A phenylalanine flanked by a tyrosine and a glycine marked out this binding site, on a loop between helices of a transcriptional regulator from Actinomycetota. The binder was an antibody Fv. Every structure and binding effect described here was predicted by computation, not measured.

Target sequence: MVADDLIIGVDDGVVTRAGEPISLSRTEFRLLVELAVSEGRICSREHLLDRVWGYGYFGDSRIVDVHIRRLRTRVEADPANPRYVVTARGLGYRLAI

Starting antibody: VH: QVQLQQSDAELVKPGASVKISCKASGYTFTSYAMHWAKQKPEQGLEWIGYINPRYDITKYNEKFKGKATLTADKSSSTAYMQLNSLTSEDSAVYFCKRAGSDHWGQGTTLTVSS VL: DIQMTQSPASLSVSVGETVTITCRASENVDYMLAWYQQKQGKSPQLLVYAADALEDGVPSRFSGSGSGTQYSLKINSLQSEDFGSYYCQHAYSEPYTFGGGTRLEIK

The two are predicted to dock like this:
Amino acid sequence: MVADDLIIGVDDGVVTRAGEPISLSRTEFRLLVELAVSEGRICSREHLLDRVWGYGYFGDSRIVDVHIRRLRTRVEADPANPRYVVTARGLGYRLAI
Amino acid sequence: QVQLQQSDAELVKPGASVKISCKASGYTFTSYAMHWAKQKPEQGLEWIGYINPRYDITKYNEKFKGKATLTADKSSSTAYMQLNSLTSEDSAVYFCKRAGSDHWGQGTTLTVSS
Amino acid sequence: DIQMTQSPASLSVSVGETVTITCRASENVDYMLAWYQQKQGKSPQLLVYAADALEDGVPSRFSGSGSGTQYSLKINSLQSEDFGSYYCQHAYSEPYTFGGGTRLEIK
């Protein structure tokens, strides 16, 4: 899976940006993959919760927002101005492709 | 506004069964799992399991398999937990909690006494 | 199952003091750790989710921190309404488990 210069190796778990490897937690990687397989479509918070954490997740659904922020600290050059993992205000998140 | 209203406290004899209810309002009942937890006096909380009310799919903490049975009635937006073969170890406050948010029932106290 | 070791079990402190409650997981829980406050006779109430995110309406004197297997809840300038029990809980994998609790008593 590819978003500009971000390469997501789904099978081998290797993520690179501009050729440089990026270390992700298991949850951060699963979140990135779900955004990638949605091919730039908006993923709602509820969709991401179900796909990454599971239908019966006990905790607060805002865990999605927290992990998006953590994912940005890993993959974005400037997490405050994200290039890959973007917010669709009021609707959710998407991978900019 | 999401609300979870649990049934009243129960006093029962050892060996009996009890069925605790949790009536949901303020959201689409079938869109979220309903969790159950146990809290004994002066002890921590234990997760019992959940039910997916849309498909009647259940998941249990292994510790509670055979003890607890989770069901749901979509028409009344009510989740149920049945506890079987009661002993004094089952005396506790039981809570329902909706998945995905901090919405808990008020608790149902179960006292198992001979 | 992931074991949650919470300490201390009880604590008696004065208003205005700062307290720290710790929670150690037997395995990495990847920030999927919550802190709950429980008043006697009431249901638990969420304080912190995702290790360090404060629930809406919770005073800023509460803060969560940690990663991996080590997590903490800090209460600065303790207030009289802060007494009660505190529990950590992981939501990383089933079964979800809680810490043994900390009873916070005000002197």

Heavy and light chain residues carry the prefixes H: and L:, while unprefixed residues belong to the target. Numbering is sequential along each chain rather than following an antibody scheme.

In the starting model, Phe58 lay among residues from both chains, including H:Trp47, H:Lys97 and L:Tyr96. CDR-H3 hydrogen-bonded to the surrounding loop, and acidic residues of CDR-L2 met Arg62 and Arg70. Each trial was compared with the parent sequence, the best design up to that point.

The first trial, H:Gly100Asn in CDR-H3, improved predicted binding and was carried forward. Glycine had used its backbone to hydrogen-bond with Tyr57, Gly59 and Ser61. Asparagine kept the backbone bonds to Tyr57 and Ser61, packed against Leu49, and bonded its side chain to the Tyr57 backbone. A small amide probably suited this loop because exposed backbone offers polar partners.

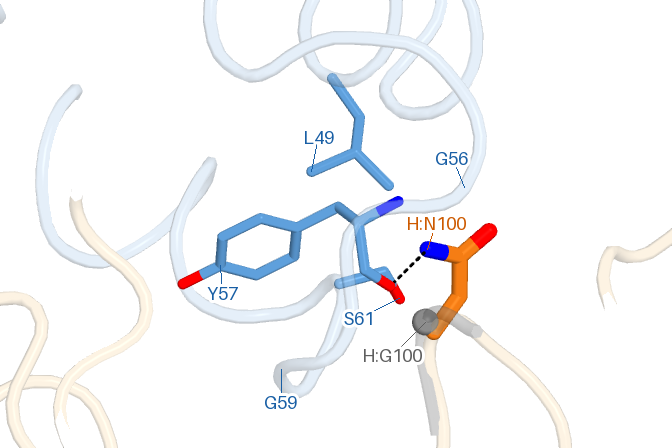
H:Gly100Asn near Leu49, Tyr57, Gly59 and Ser61, with the old side chain in gray, the new in orange and target residues in blue. These views use one predicted model apiece and draw its polar contacts as dashes; the text goes by what most predictions agree on, which may be fewer bonds.

Trial 2 combined H:Ile51Phe in CDR-H2 with L:Glu55Asp in CDR-L2, and outperformed the parent sequence in silico. Both were kept. H:Ile51 had only grazed Tyr55, and phenylalanine made no lasting contact. The shorter acid retained the salt bridge to Arg62 and remained near the like-charged Asp60. Neighbours rearranged, with H:Tyr55 gaining a hydrogen bond to Asp50, so any benefit may have been indirect.

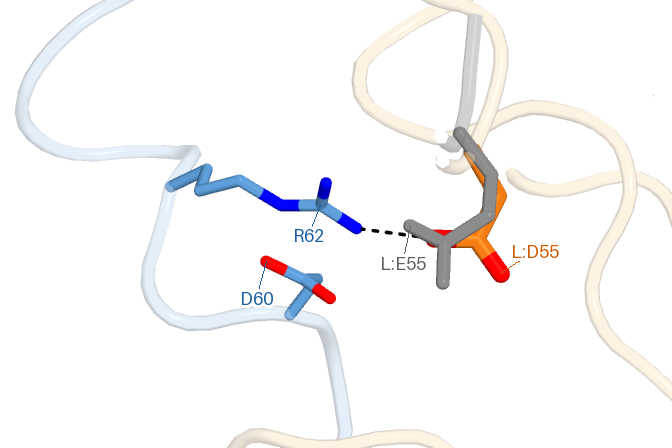
L:Glu55Asp beside Asp60 and Arg62.

In trial 3, H:Asp102Asn in CDR-H3 and L:Met32Leu in CDR-L1 reduced predicted binding. Neither residue at H:102 engaged the target steadily. Leucine preserved methionine's packing on Trp53, Ile63 and His67 but missed Thr27, and H:Asn100 lost its side-chain bond to Tyr57. Either loss could have contributed, and the pair was dropped.

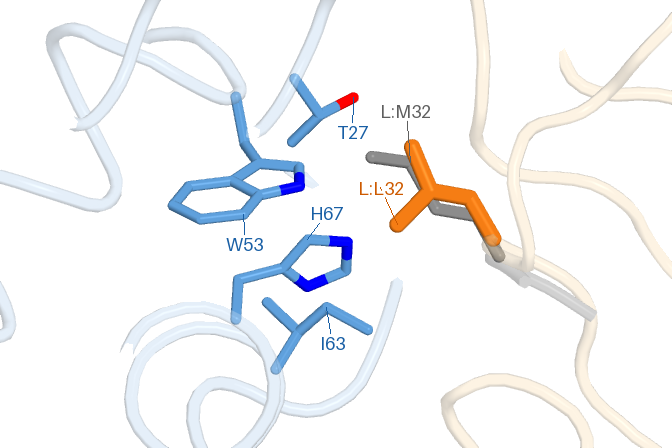
L:Met32Leu among Thr27, Trp53, Ile63 and His67.

H:Asp56Gly, in trial 4, left predicted binding essentially unchanged and was not kept. Neither residue at this CDR-H2 position held a contact with the target.

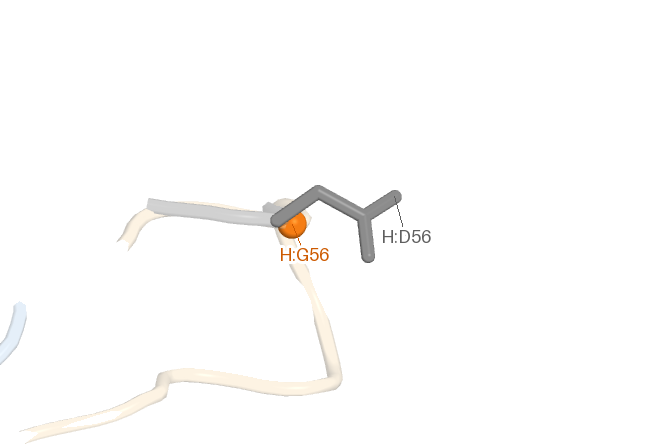
H:Asp56Gly, with no target residue close enough to be drawn.

Trial 5 introduced H:Tyr50Asn, H:Arg54Leu, L:Tyr31Trp and L:Tyr49Trp, which together greatly underperformed in silico. In CDR-H2, H:50 traded aromatic packing on Tyr55 and Gly56 for a bond to the Gly56 backbone, and H:54 lost a glancing contact with Asp50. L:Trp31 still rested on Arg70, while framework L:Trp49 added Ile63 and Val66 to its contacts. That extra packing evidently did not compensate for a looser hold around Tyr55, though no single change could be blamed.

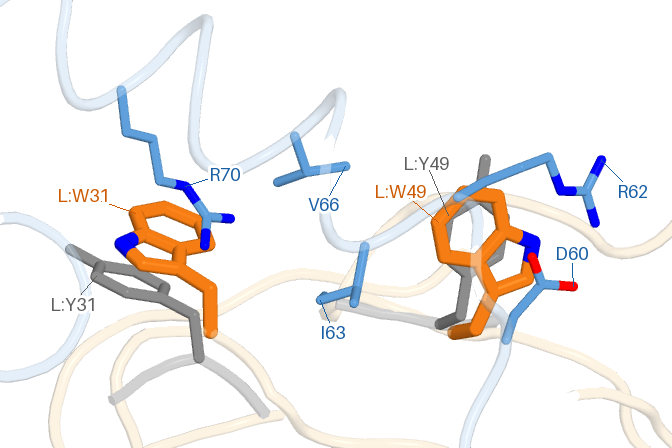
L:Tyr49Trp and L:Tyr31Trp with Asp60, Arg62, Ile63, Val66 and Arg70.

Trial 6, L:Ala53Val in CDR-L2 with L:Ala91Leu in CDR-L3, was predicted to improve binding, and both joined the parent sequence. Valine just reached Val66, which alanine had not. L:Ala91 had packed only on Tyr57, whereas leucine also covered Phe58 and Gly59, plausibly filling nonpolar space beside the rings. H:Asn100 also formed new bonds to the Phe58 and Gly59 backbone.

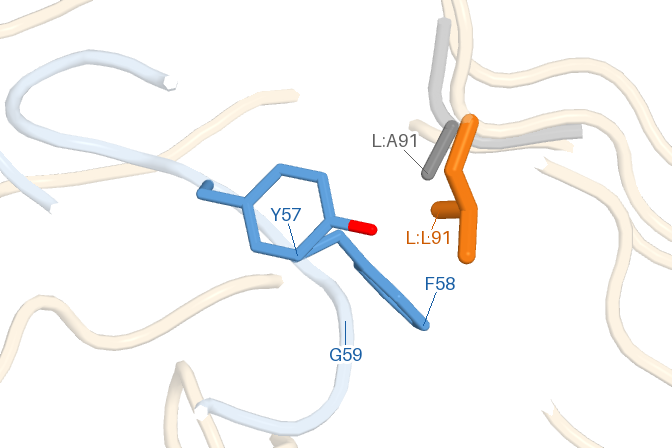
L:Ala91Leu against Tyr57, Phe58 and Gly59.

Predicted binding fell with L:Asp55Ala and L:Leu91Ser in trial 7. Alanine escaped the nearby Asp60 but surrendered the Arg62 salt bridge. Serine hydrogen-bonded to Tyr57 yet no longer packed on Phe58 or Gly59, so the new polar contact apparently could not offset the combined losses.

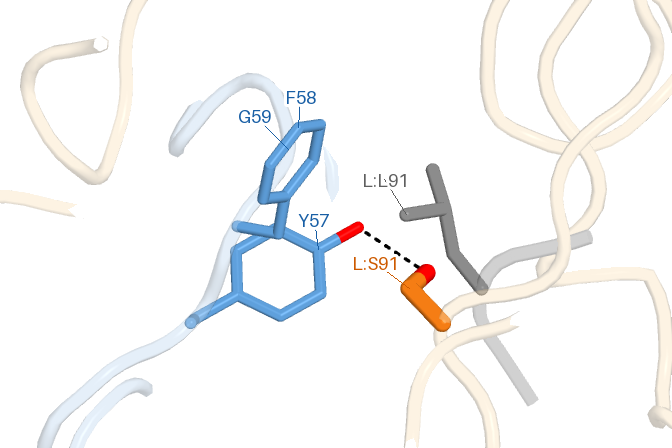
L:Leu91Ser with Tyr57, Phe58 and Gly59.

Trial 8 paired H:Ala99Tyr in CDR-H3 with L:Asp55Met, and was predicted to impair binding severely. Where alanine had brushed Tyr57 and Phe58, tyrosine bonded to Tyr57 and packed on it and Asp60. However, Phe58 lost its packing with H:His35 and H:Trp47 and its bond to H:Lys97, suggesting that the bulky ring displaced the loop. Methionine also gave up the Arg62 salt bridge.

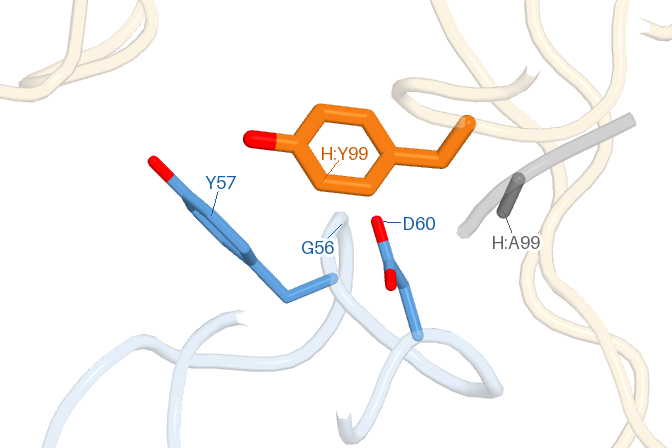
H:Ala99Tyr near Gly56, Tyr57 and Asp60, with the old binder laid onto the new pose.

In trial 9, L:Leu91Tyr and L:Tyr92Gln sharply reduced predicted binding. Tyrosine at L:91 kept Tyr57 but met Ile63 instead of Phe58 and Gly59, and H:Asn100 lost hydrogen bonds to the loop. L:92 only skimmed Arg26 before and after, making an oversized ring at L:91 the likelier cause.

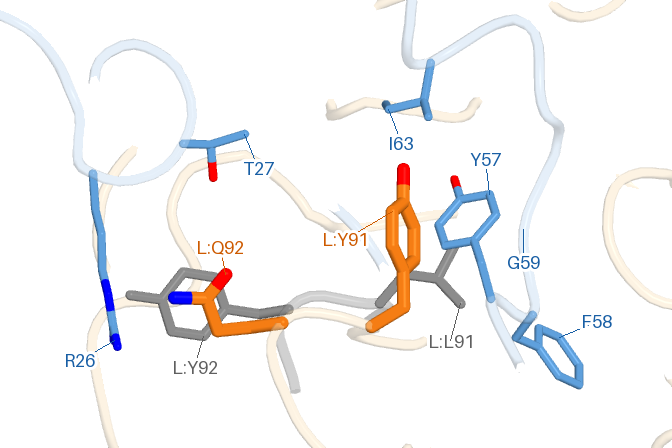
L:Leu91Tyr and L:Tyr92Gln near Arg26, Thr27, Tyr57, Phe58, Gly59 and Ile63.

The reversions H:Asn100Gly and L:Leu91Ala, in trial 10, underperformed in silico. Glycine lost the Leu49 packing and the side-chain bonds to the loop, while alanine reached only Tyr57. This supported the value of the larger side chains without separating their contributions.

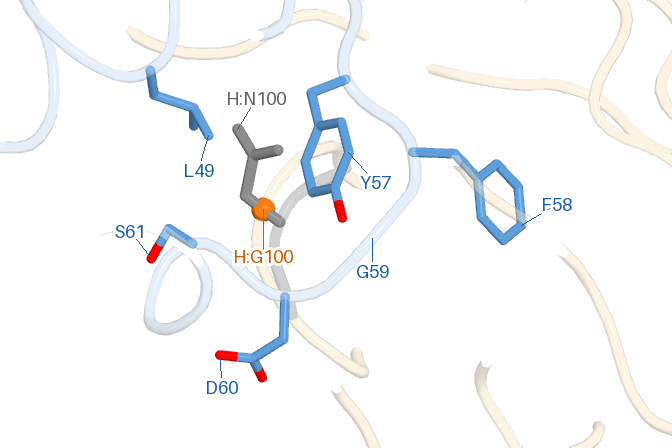
H:Asn100Gly with Leu49 and the stretch from Tyr57 to Ser61.

Trial 11, H:Ile57Val with L:Tyr31Phe, made no appreciable difference to predicted binding and was set aside. Valine still packed on Tyr55 and phenylalanine on Arg70, so the missing methyl and hydroxyl groups seemed dispensable.

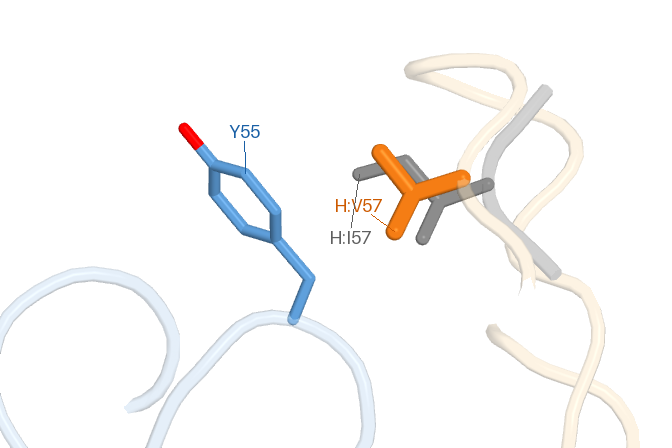
H:Ile57Val beside Tyr55.

With H:Arg98Gln and L:Tyr96Thr in trial 12, predicted binding stayed about level, and the parent sequence stood. H:98 lost a marginal contact with Phe58, and L:96 stopped packing on it. The remaining residues around that ring may have sufficed, perhaps helped by a new bond from L:Tyr49 to Arg62.

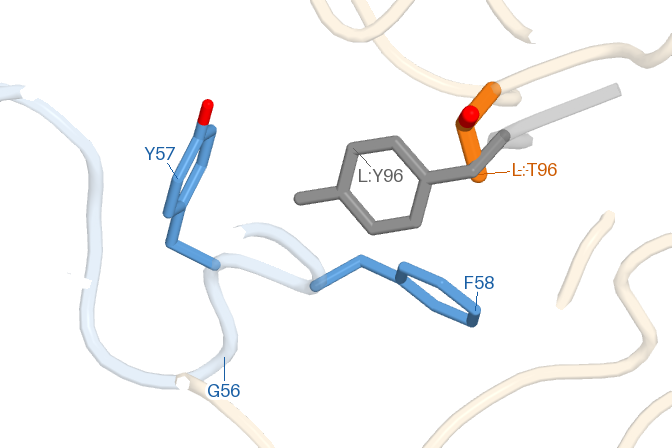
L:Tyr96Thr near Gly56, Tyr57 and Phe58.

L:Leu91Ile alone, in trial 13, was predicted to impair binding. Isoleucine packed on Tyr57 and Phe58 but missed Gly59, and H:Asn100 lost bonds to the loop. Since the two side chains are isomers, shape appeared to matter here beyond size and hydrophobicity.

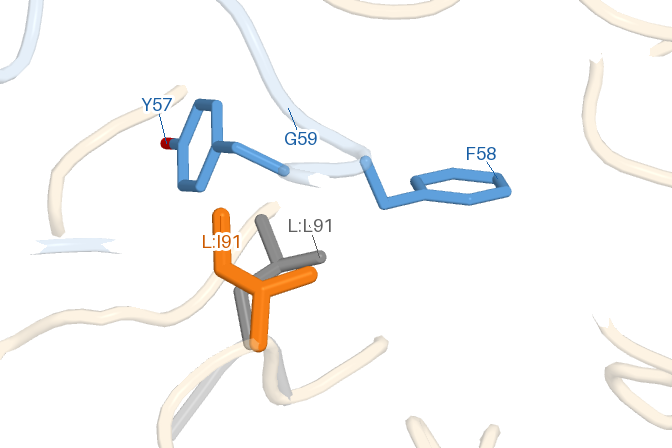
L:Leu91Ile against Tyr57, Phe58 and Gly59.

Trial 14 brought together H:Asn52Leu, H:Asp102Asn, L:Met32Leu and L:Ser93Lys. Predicted binding improved, and all were carried forward. H:Leu52 replaced a hydrogen bond to the Tyr55 backbone with packing on that residue, and H:Tyr50 took up the bond. H:Asn102 bonded to Asp60, a partner that aspartate would tend to repel. L:32 kept Trp53 and exchanged Tyr57 for Ile63, while L:93 stayed clear of the target. The H:102 and L:32 changes had underperformed in trial 3, so their effect either depended on context or was outweighed here.

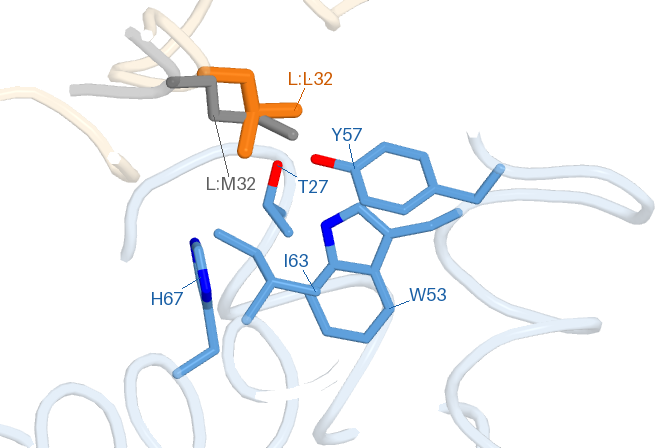
L:Met32Leu with Thr27, Trp53, Tyr57, Ile63 and His67.

In trial 15, H:Lys97Ile and L:Asp52Gln underperformed the parent sequence in silico. Isoleucine still packed on Phe58 but could not replace lysine's hydrogen bond to its backbone. Neutral glutamine lost the salt bridge to Arg70. Either missing polar interaction could explain the decline.

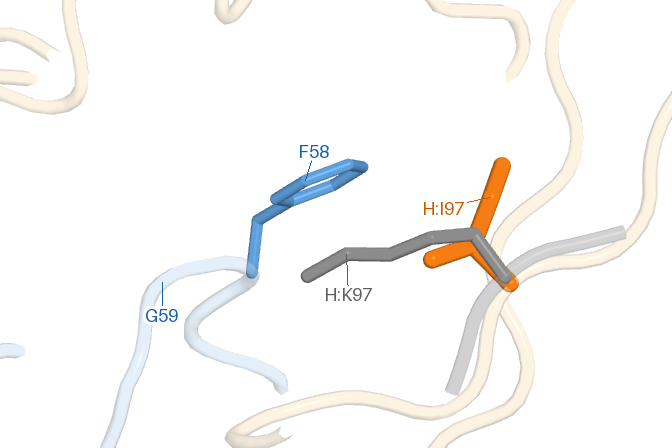
H:Lys97Ile beside Phe58 and Gly59.

L:Leu32Lys, in trial 16, greatly reduced predicted binding. Lysine bonded to Thr27 but abandoned the packing on Trp53 and Ile63, and L:Asp30 lost its bonds to the Arg26 and Thr27 backbone. A charged group was probably a poor match for this hydrophobic patch.

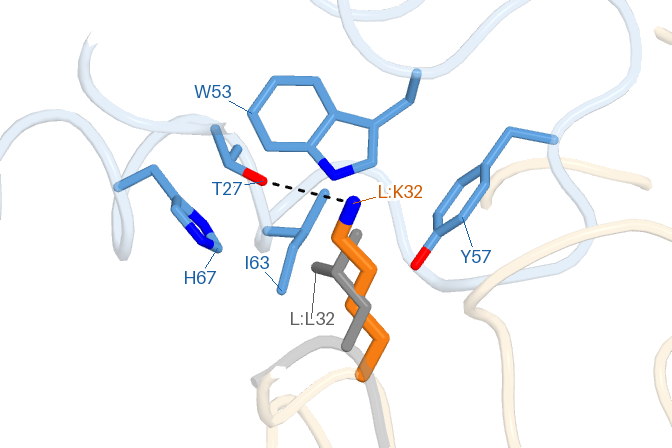
L:Leu32Lys among Thr27, Trp53, Tyr57, Ile63 and His67.

The best design overall came from trial 14 and far outperformed the starting antibody in silico, with a confidently modelled interface. It carried H:Ile51Phe, H:Asn52Leu, H:Gly100Asn, H:Asp102Asn, L:Met32Leu, L:Ala53Val, L:Glu55Asp, L:Ala91Leu and L:Ser93Lys.

Final antibody: VH: QVQLQQSDAELVKPGASVKISCKASGYTFTSYAMHWAKQKPEQGLEWIGYFLPRYDITKYNEKFKGKATLTADKSSSTAYMQLNSLTSEDSAVYFCKRANSNHWGQGTTLTVSS VL: DIQMTQSPASLSVSVGETVTITCRASENVDYLLAWYQQKQGKSPQLLVYAADVLDDGVPSRFSGSGSGTQYSLKINSLQSEDFGSYYCQHLYKEPYTFGGGTRLEIK

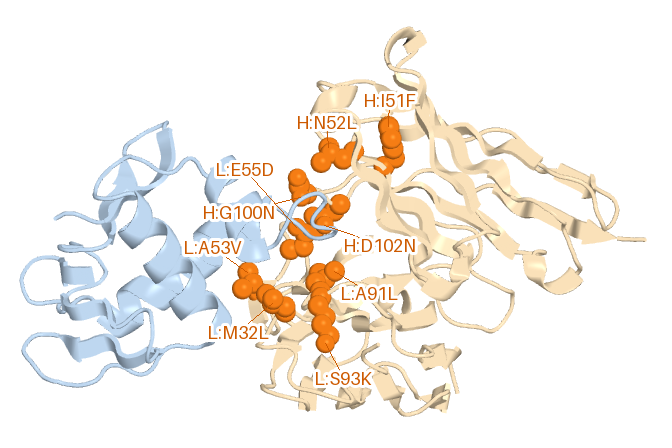
The final complex, with the target in pale blue, the binder in pale orange and side chains that differ from the start as orange spheres.

The predictions favored a binder that enclosed Phe58, using H:His35, H:Trp47, H:Trp104 and specifically leucine at L:91, while H:Asn100 and H:Lys97 hydrogen-bonded to the loop's backbone. Around that core, the best design placed nonpolar side chains against Tyr55 at H:52 and H:57, against Trp53 and Ile63 at L:32, and against Val66 at L:53. Acids at L:52, L:55 and L:56 met Arg70 and Arg62, and a neutral amide at H:102 met Asp60.

The clearest things to avoid were lysine at L:32 and isoleucine at L:91. Tyrosine at H:99 or L:91, loss of the H:Tyr50 ring, and removal of the arginine salt bridges were also disfavored, although each was tested only alongside other changes.